Designing a minibinder against a bacterial alpha/beta hydrolase

The target is a bacterial protein of the alpha/beta hydrolase family. Its site comprises a helix that includes Ile221 to Gly230, a loop from Val231 to Pro234, and a strand that includes Val235 to Met239. The binder is a 67-residue helical miniprotein that faces this site with its first and third helices. All structures here are generated by a model, and every outcome is a prediction drawn from them, not a measurement.

Target sequence: MRDPSFVVEDTAVAVDGRRLSVRRVTPSTVAPGAPTLVFLHEGLGSIGLWKDVPEALCRATGLPAVVYDRLGHGGSDPLRAWPRPVGYLEHEAEHVLPRVLDALGLDRIVLVGHSDGGSIALLYAALRPAGLLGAVTEAAHVFVEPVTLAGIRAARTAFLRGDLRAKLARWHGRNTEGVFWGWNATWLTAPFPGWCMTDRLPSIRCPLLVIQGEADEYGTIAQVEAIVVGVCGPVTPFMVPDCGHVPHHQARAPVLAAMADTVGRWTGTADARRAP

Starting binder sequence: MRERDFRIFKVFFARQIERLEKQIERKNPSPELIELFRELKEAAESEDFDYKEVRKLIREVRELLAR

Every mutation is made in the binder, and each mutant is built from, and compared with, the best design so far.

What does Arg62Met do in the third helix, where the arginine only grazes the target's Val229? The mutant ranks far worse than the start, and the model cannot place it on the target with confidence. So faint a contact does not explain the loss.

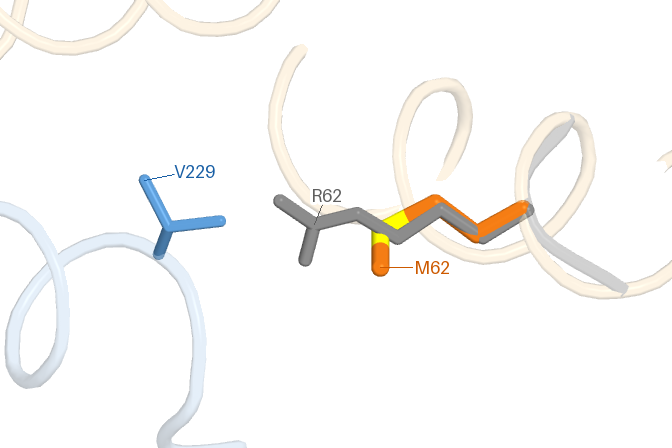
Arg62Met, laid onto the earlier design's pose, is shown near Val229, with the old side chain gray, the new one orange and target residues blue. Dashes in these pictures mark polar contacts in a single prediction; the text goes by what most predictions agree on, which may be fewer bonds.

How does Ile8Leu fare in the first helix, where the isoleucine rests against the target's Ile221, Pro237 and Met239? It scores above the start and becomes the best design so far. Leucine keeps Pro237 and Met239 but leaves Ile221. Equally large and nonpolar, it may simply be better shaped for the strand, and it generally suits helices better.

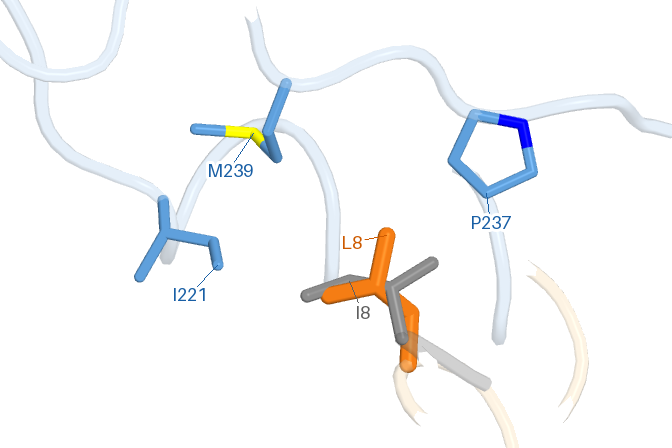
Ile8Leu is shown with the target's Ile221, Pro237 and Met239.

What happens with Gln16Arg, which replaces a glutamine that hydrogen-bonds to the target's Glu225 and touches Val229? The result is a predicted loss, so glutamine stays. Arginine forms a salt bridge with Glu225 and still touches Val229, so the contacts offer no clear reason. An exposed salt bridge is not automatically worth more than a hydrogen bond.

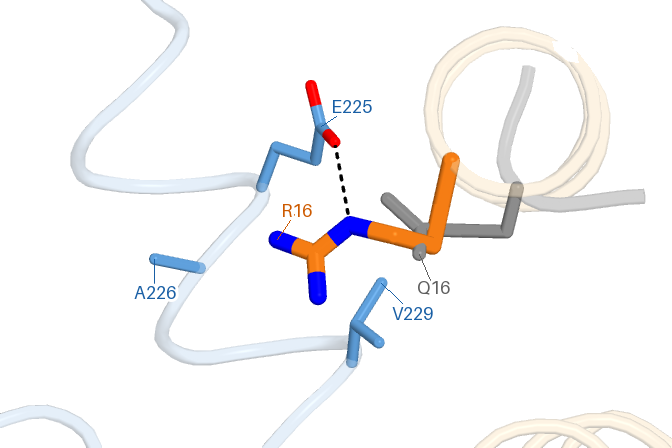
Gln16Arg is shown with the target's Glu225, Ala226 and Val229.

What comes of Asp5Glu/Phe12Leu, given that the aspartate just brushes the target's Thr236 and Pro237 while the phenylalanine covers Ile221, Val224, Glu225 and Val228? The pair is predicted to stabilize the complex and is carried forward. Glu5 lies against Thr236, and Leu12 keeps the old contacts except Val224. The binder's Leu8 also reaches Phe238, Phe13 reaches Val228, and Arg2 forms a salt bridge with Asp261. Longer reach at position 5 or less bulk at 12 may seat the helix better, but neither mutation can be credited alone.

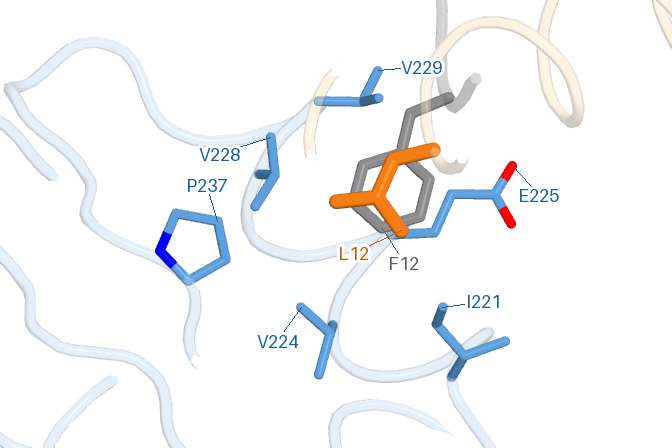
Phe12Leu is shown with the target's Ile221, Val224, Glu225, Val228, Val229 and Pro237.

What is the effect of Arg15Ala, at a first-helix position that forms a salt bridge with the target's Glu225? This mutant ranks worse and is set aside. Alanine hardly reaches Glu225, and the binder's Leu8 loses Phe238. The missing charge pair is the likely cost.

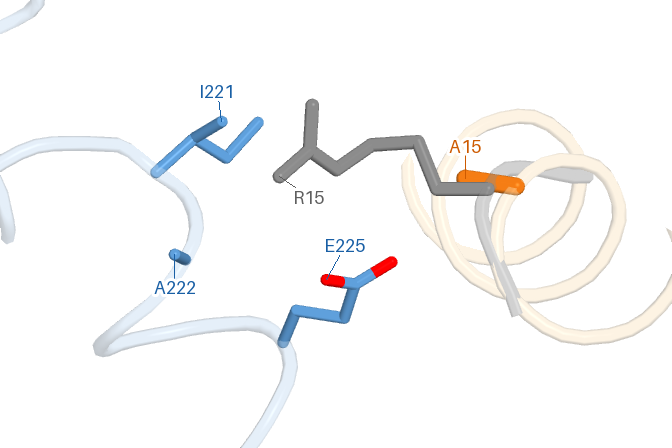
Arg15Ala is shown with the target's Ile221, Ala222 and Glu225.

How does Phe13Leu/Arg62Asn compare, when the phenylalanine lies on the target's Val228 and Val229 and the arginine skims Val229? It scores far below the best design so far and yields no reliable binding arrangement. Leucine may cover the valines less well, but replacing Arg62 alone has already brought a large predicted loss, so position 13 cannot be singled out.

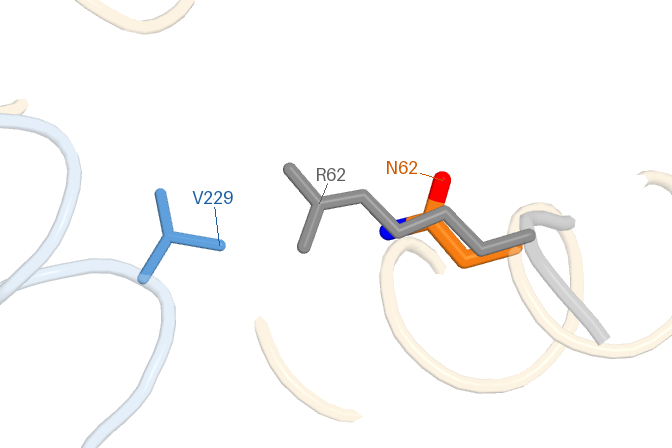
Arg62Asn, laid onto the earlier design's pose, is shown near the target's Val229.

What does Phe9His do, where the first helix sets a ring against the target's Val228, Val235 and Pro237? It is predicted to destabilize the complex greatly, and the binder's placement becomes uncertain. Histidine is smaller and more polar, and these nonpolar side chains probably cannot repay the cost of taking its nitrogens out of water.

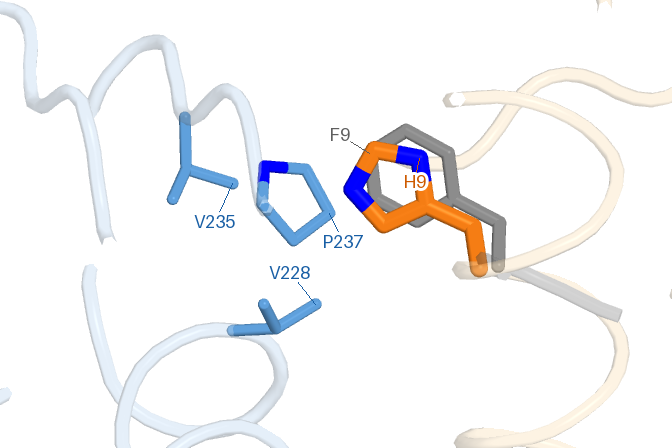
Phe9His, laid onto the earlier design's pose, is shown with the target's Val228, Val235 and Pro237.

How does Leu8Tyr turn out, with the leucine now touching the target's Pro237, Phe238 and Met239? It ranks worse, and leucine is retained. Tyrosine keeps those contacts and adds a hydrogen bond to the Met239 backbone, while the binder's Leu12 gains Val224 and Gln16 no longer rests against Glu225. The larger ring may shift the helix at a cost the new bond does not cover.

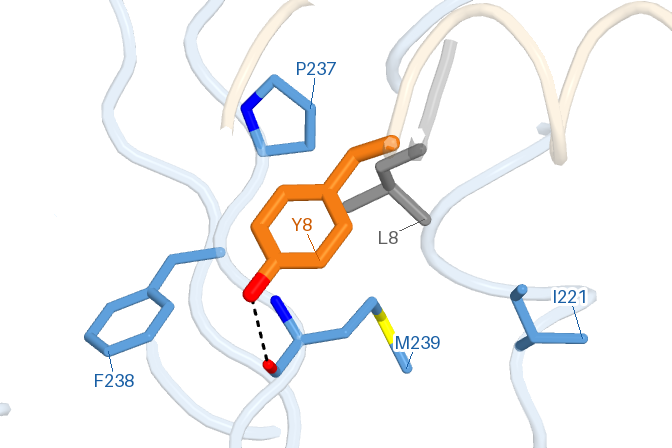
Leu8Tyr is shown with the target's Ile221, Pro237, Phe238 and Met239.

What follows from Tyr51Arg in the third helix, where the tyrosine leans on the target's Val235 and hydrogen-bonds to its backbone? The predicted loss is large. Arg51 finds no lasting partner, and although the binder's Arg59 gains Cys232, Arg2 loses Asp261, Glu5 loses Thr236 and Leu8 loses Phe238. An unpaired positive charge near the binder's Arg55 may unsettle the interface.

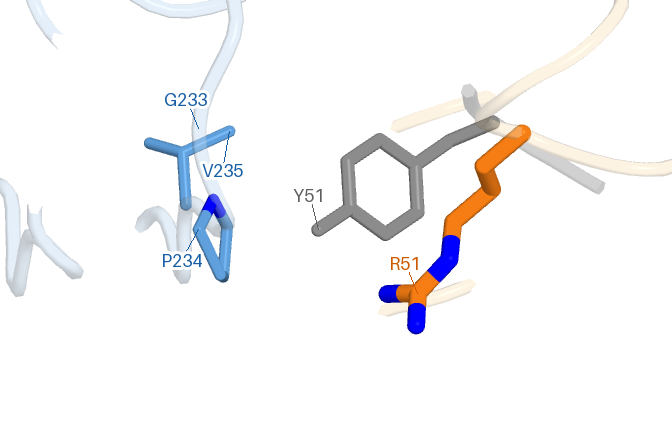
Tyr51Arg is shown with the target's Gly233, Pro234 and Val235.

What about Arg4Glu/Tyr51Asn, which replaces that same tyrosine along with an arginine lying against the target's Phe238? The mutant scores about level with the best design so far and is not adopted. Neither new residue holds a steady contact. The binder's Arg55 gains packing and a backbone hydrogen bond at Val228, and Arg59 touches Cys232, while Arg2 loses Asp261, Glu5 loses Thr236 and Phe9 loses Val235. Tyr51 thus seems replaceable in some settings, though whether asparagine is harmless or Glu4 compensates is unresolved.

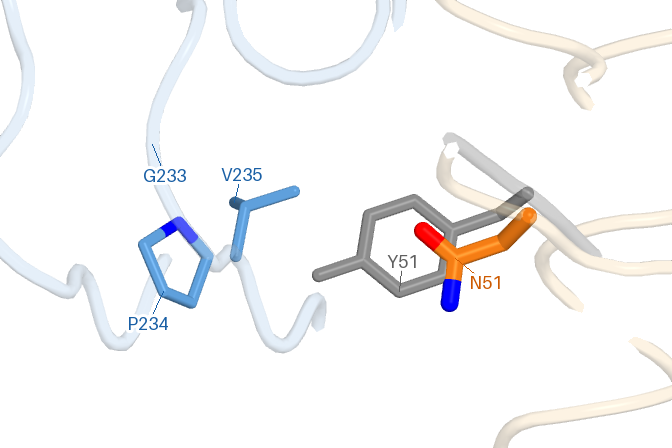
Tyr51Asn is shown with the target's Gly233, Pro234 and Val235.

How does Ile58Phe fare, where the third-helix isoleucine sits against the target's Val229? It ranks far worse. Phenylalanine still touches Val229, but the binder's distant Arg2 and Leu8 lose Asp261 and Phe238, respectively. This suggests that the ring is too bulky and displaces the binder.

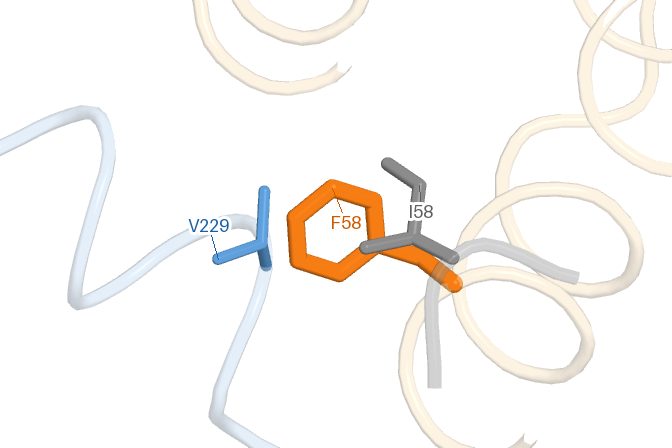
Ile58Phe is shown with the target's Val229.

What happens with Arg2Lys/Glu5Tyr, when the loop arginine pairs with the target's Asp261, close to the like-charged Arg265, and the glutamate touches Thr236? The mutant scores far below the best design so far. Lys2 has no persistent contact, Tyr5 stays on Thr236, and the binder's Leu8 loses Phe238. The lost salt bridge, the added bulk or the loss of negative charge at position 5 could each contribute.

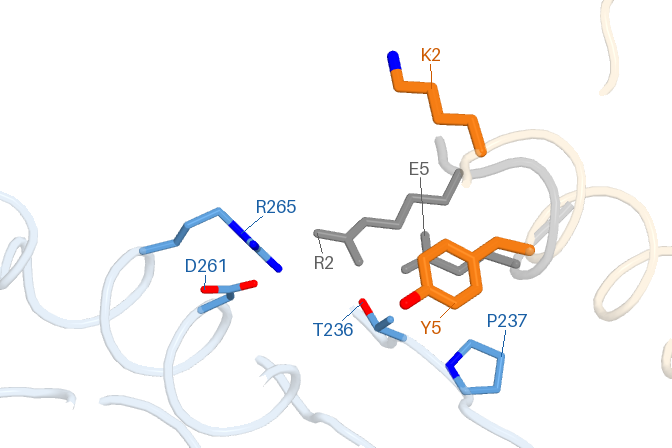
Arg2Lys/Glu5Tyr is shown with the target's Thr236, Pro237, Asp261 and Arg265.

What results from Arg15Trp/Arg55Tyr, given that Arg15 pairs with the target's Glu225, while Arg55 lies along Val229, Val231 and Cys232 and hydrogen-bonds to the loop backbone? The predicted loss is large, with no dependable model of the complex. Neither aromatic residue can supply arginine's charge or its spread of hydrogen-bond donors, so either mutation or both may be responsible.

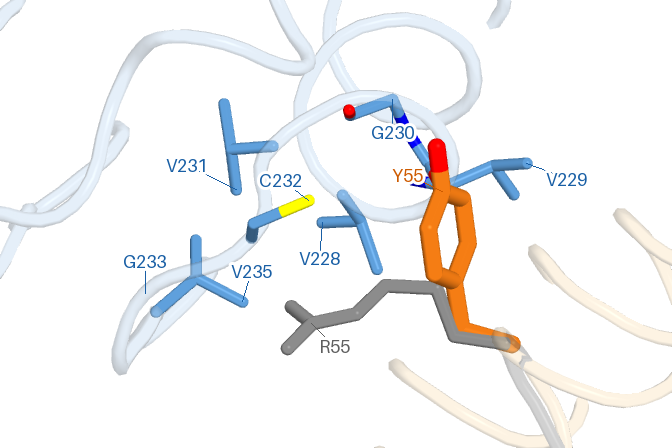
Arg55Tyr, laid onto the earlier design's pose, is shown with the target's Val228 to Gly233 and Val235.

What does Gln16Arg do with Glu5 and Leu12 now in place, where the glutamine hydrogen-bonds to the target's Glu225 and rests on both it and Val229? This time there is a predicted gain, and the mutant becomes the best design so far. Arg16 keeps the packing and forms a salt bridge with Glu225, while the binder's Leu12 gains Val224 and Arg2 loses Asp261. Since the earlier attempt made that salt bridge too, the difference presumably comes from Asp5Glu/Phe12Leu, perhaps through more room a helical turn away.

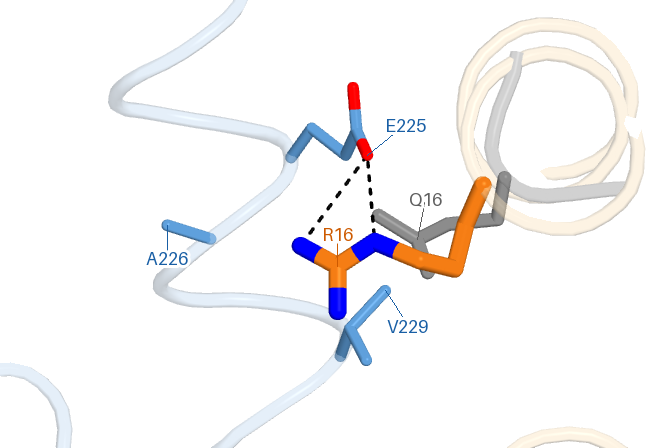
Gln16Arg is shown with the target's Glu225, Ala226 and Val229.

How does Arg55Gln compare, where the arginine runs along the target's Val229, Val231 and Cys232 and hydrogen-bonds to the backbone of Val231, Cys232 and Gly233? It ranks far worse, and the model finds no convincing placement. Glutamine is shorter and neutral, and probably cannot both span the nonpolar surface and satisfy the loop's carbonyl oxygens.

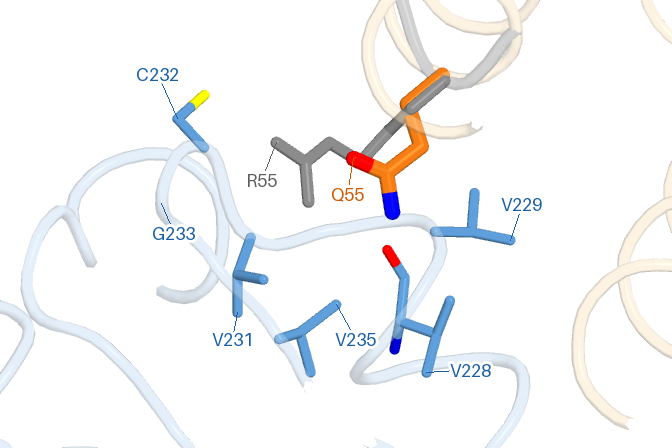
Arg55Gln, laid onto the earlier design's pose, is shown with the target's Val228, Val229, Val231, Cys232, Gly233 and Val235.

The best design overall carries Asp5Glu/Ile8Leu/Phe12Leu/Gln16Arg. It scores far above the start, and its interface is predicted with confidence.

Final binder sequence: MREREFRLFKVLFARRIERLEKQIERKNPSPELIELFRELKEAAESEDFDYKEVRKLIREVRELLAR

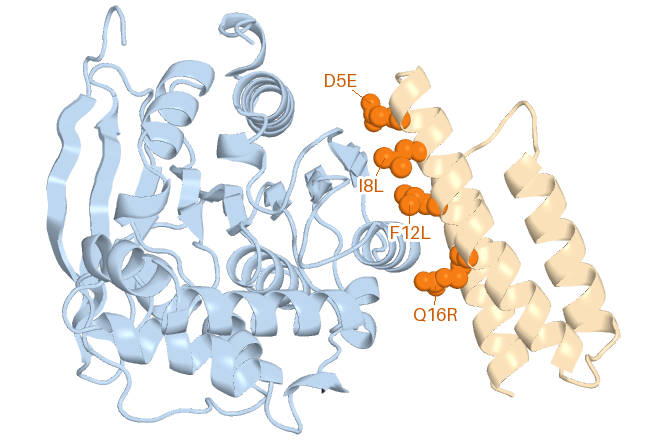
The whole final complex is shown with the target pale blue, the binder pale orange and the side chains that differ from the start as orange spheres.

Against this target, the predictions favor a nonpolar first-helix face spanning the target's helix and strand. That means leucine at binder position 8 on Pro237, Phe238 and Met239, and phenylalanine at 9 on Val228, Val235 and Pro237. Leu12 and Phe13 extend the face over the target's helix, with Glu5 at Thr236, although these positions were varied only in pairs. The target's Glu225 is best met by arginines: Arg15, Arg16 when Glu5 and Leu12 are present, and the unvaried Arg19, which also forms a salt bridge with it in the final model.

On the third helix, the predictions favor arginine at 55 to engage the loop backbone and a compact isoleucine at 58 against Val229. They also favor keeping Arg62, despite its faint contact. Tyr51 fits against Val235 but may not be essential. They weigh against extra bulk at 8 or 58, a polar ring at 9, arginine at 51, and shortening the arginines at 15 or 55.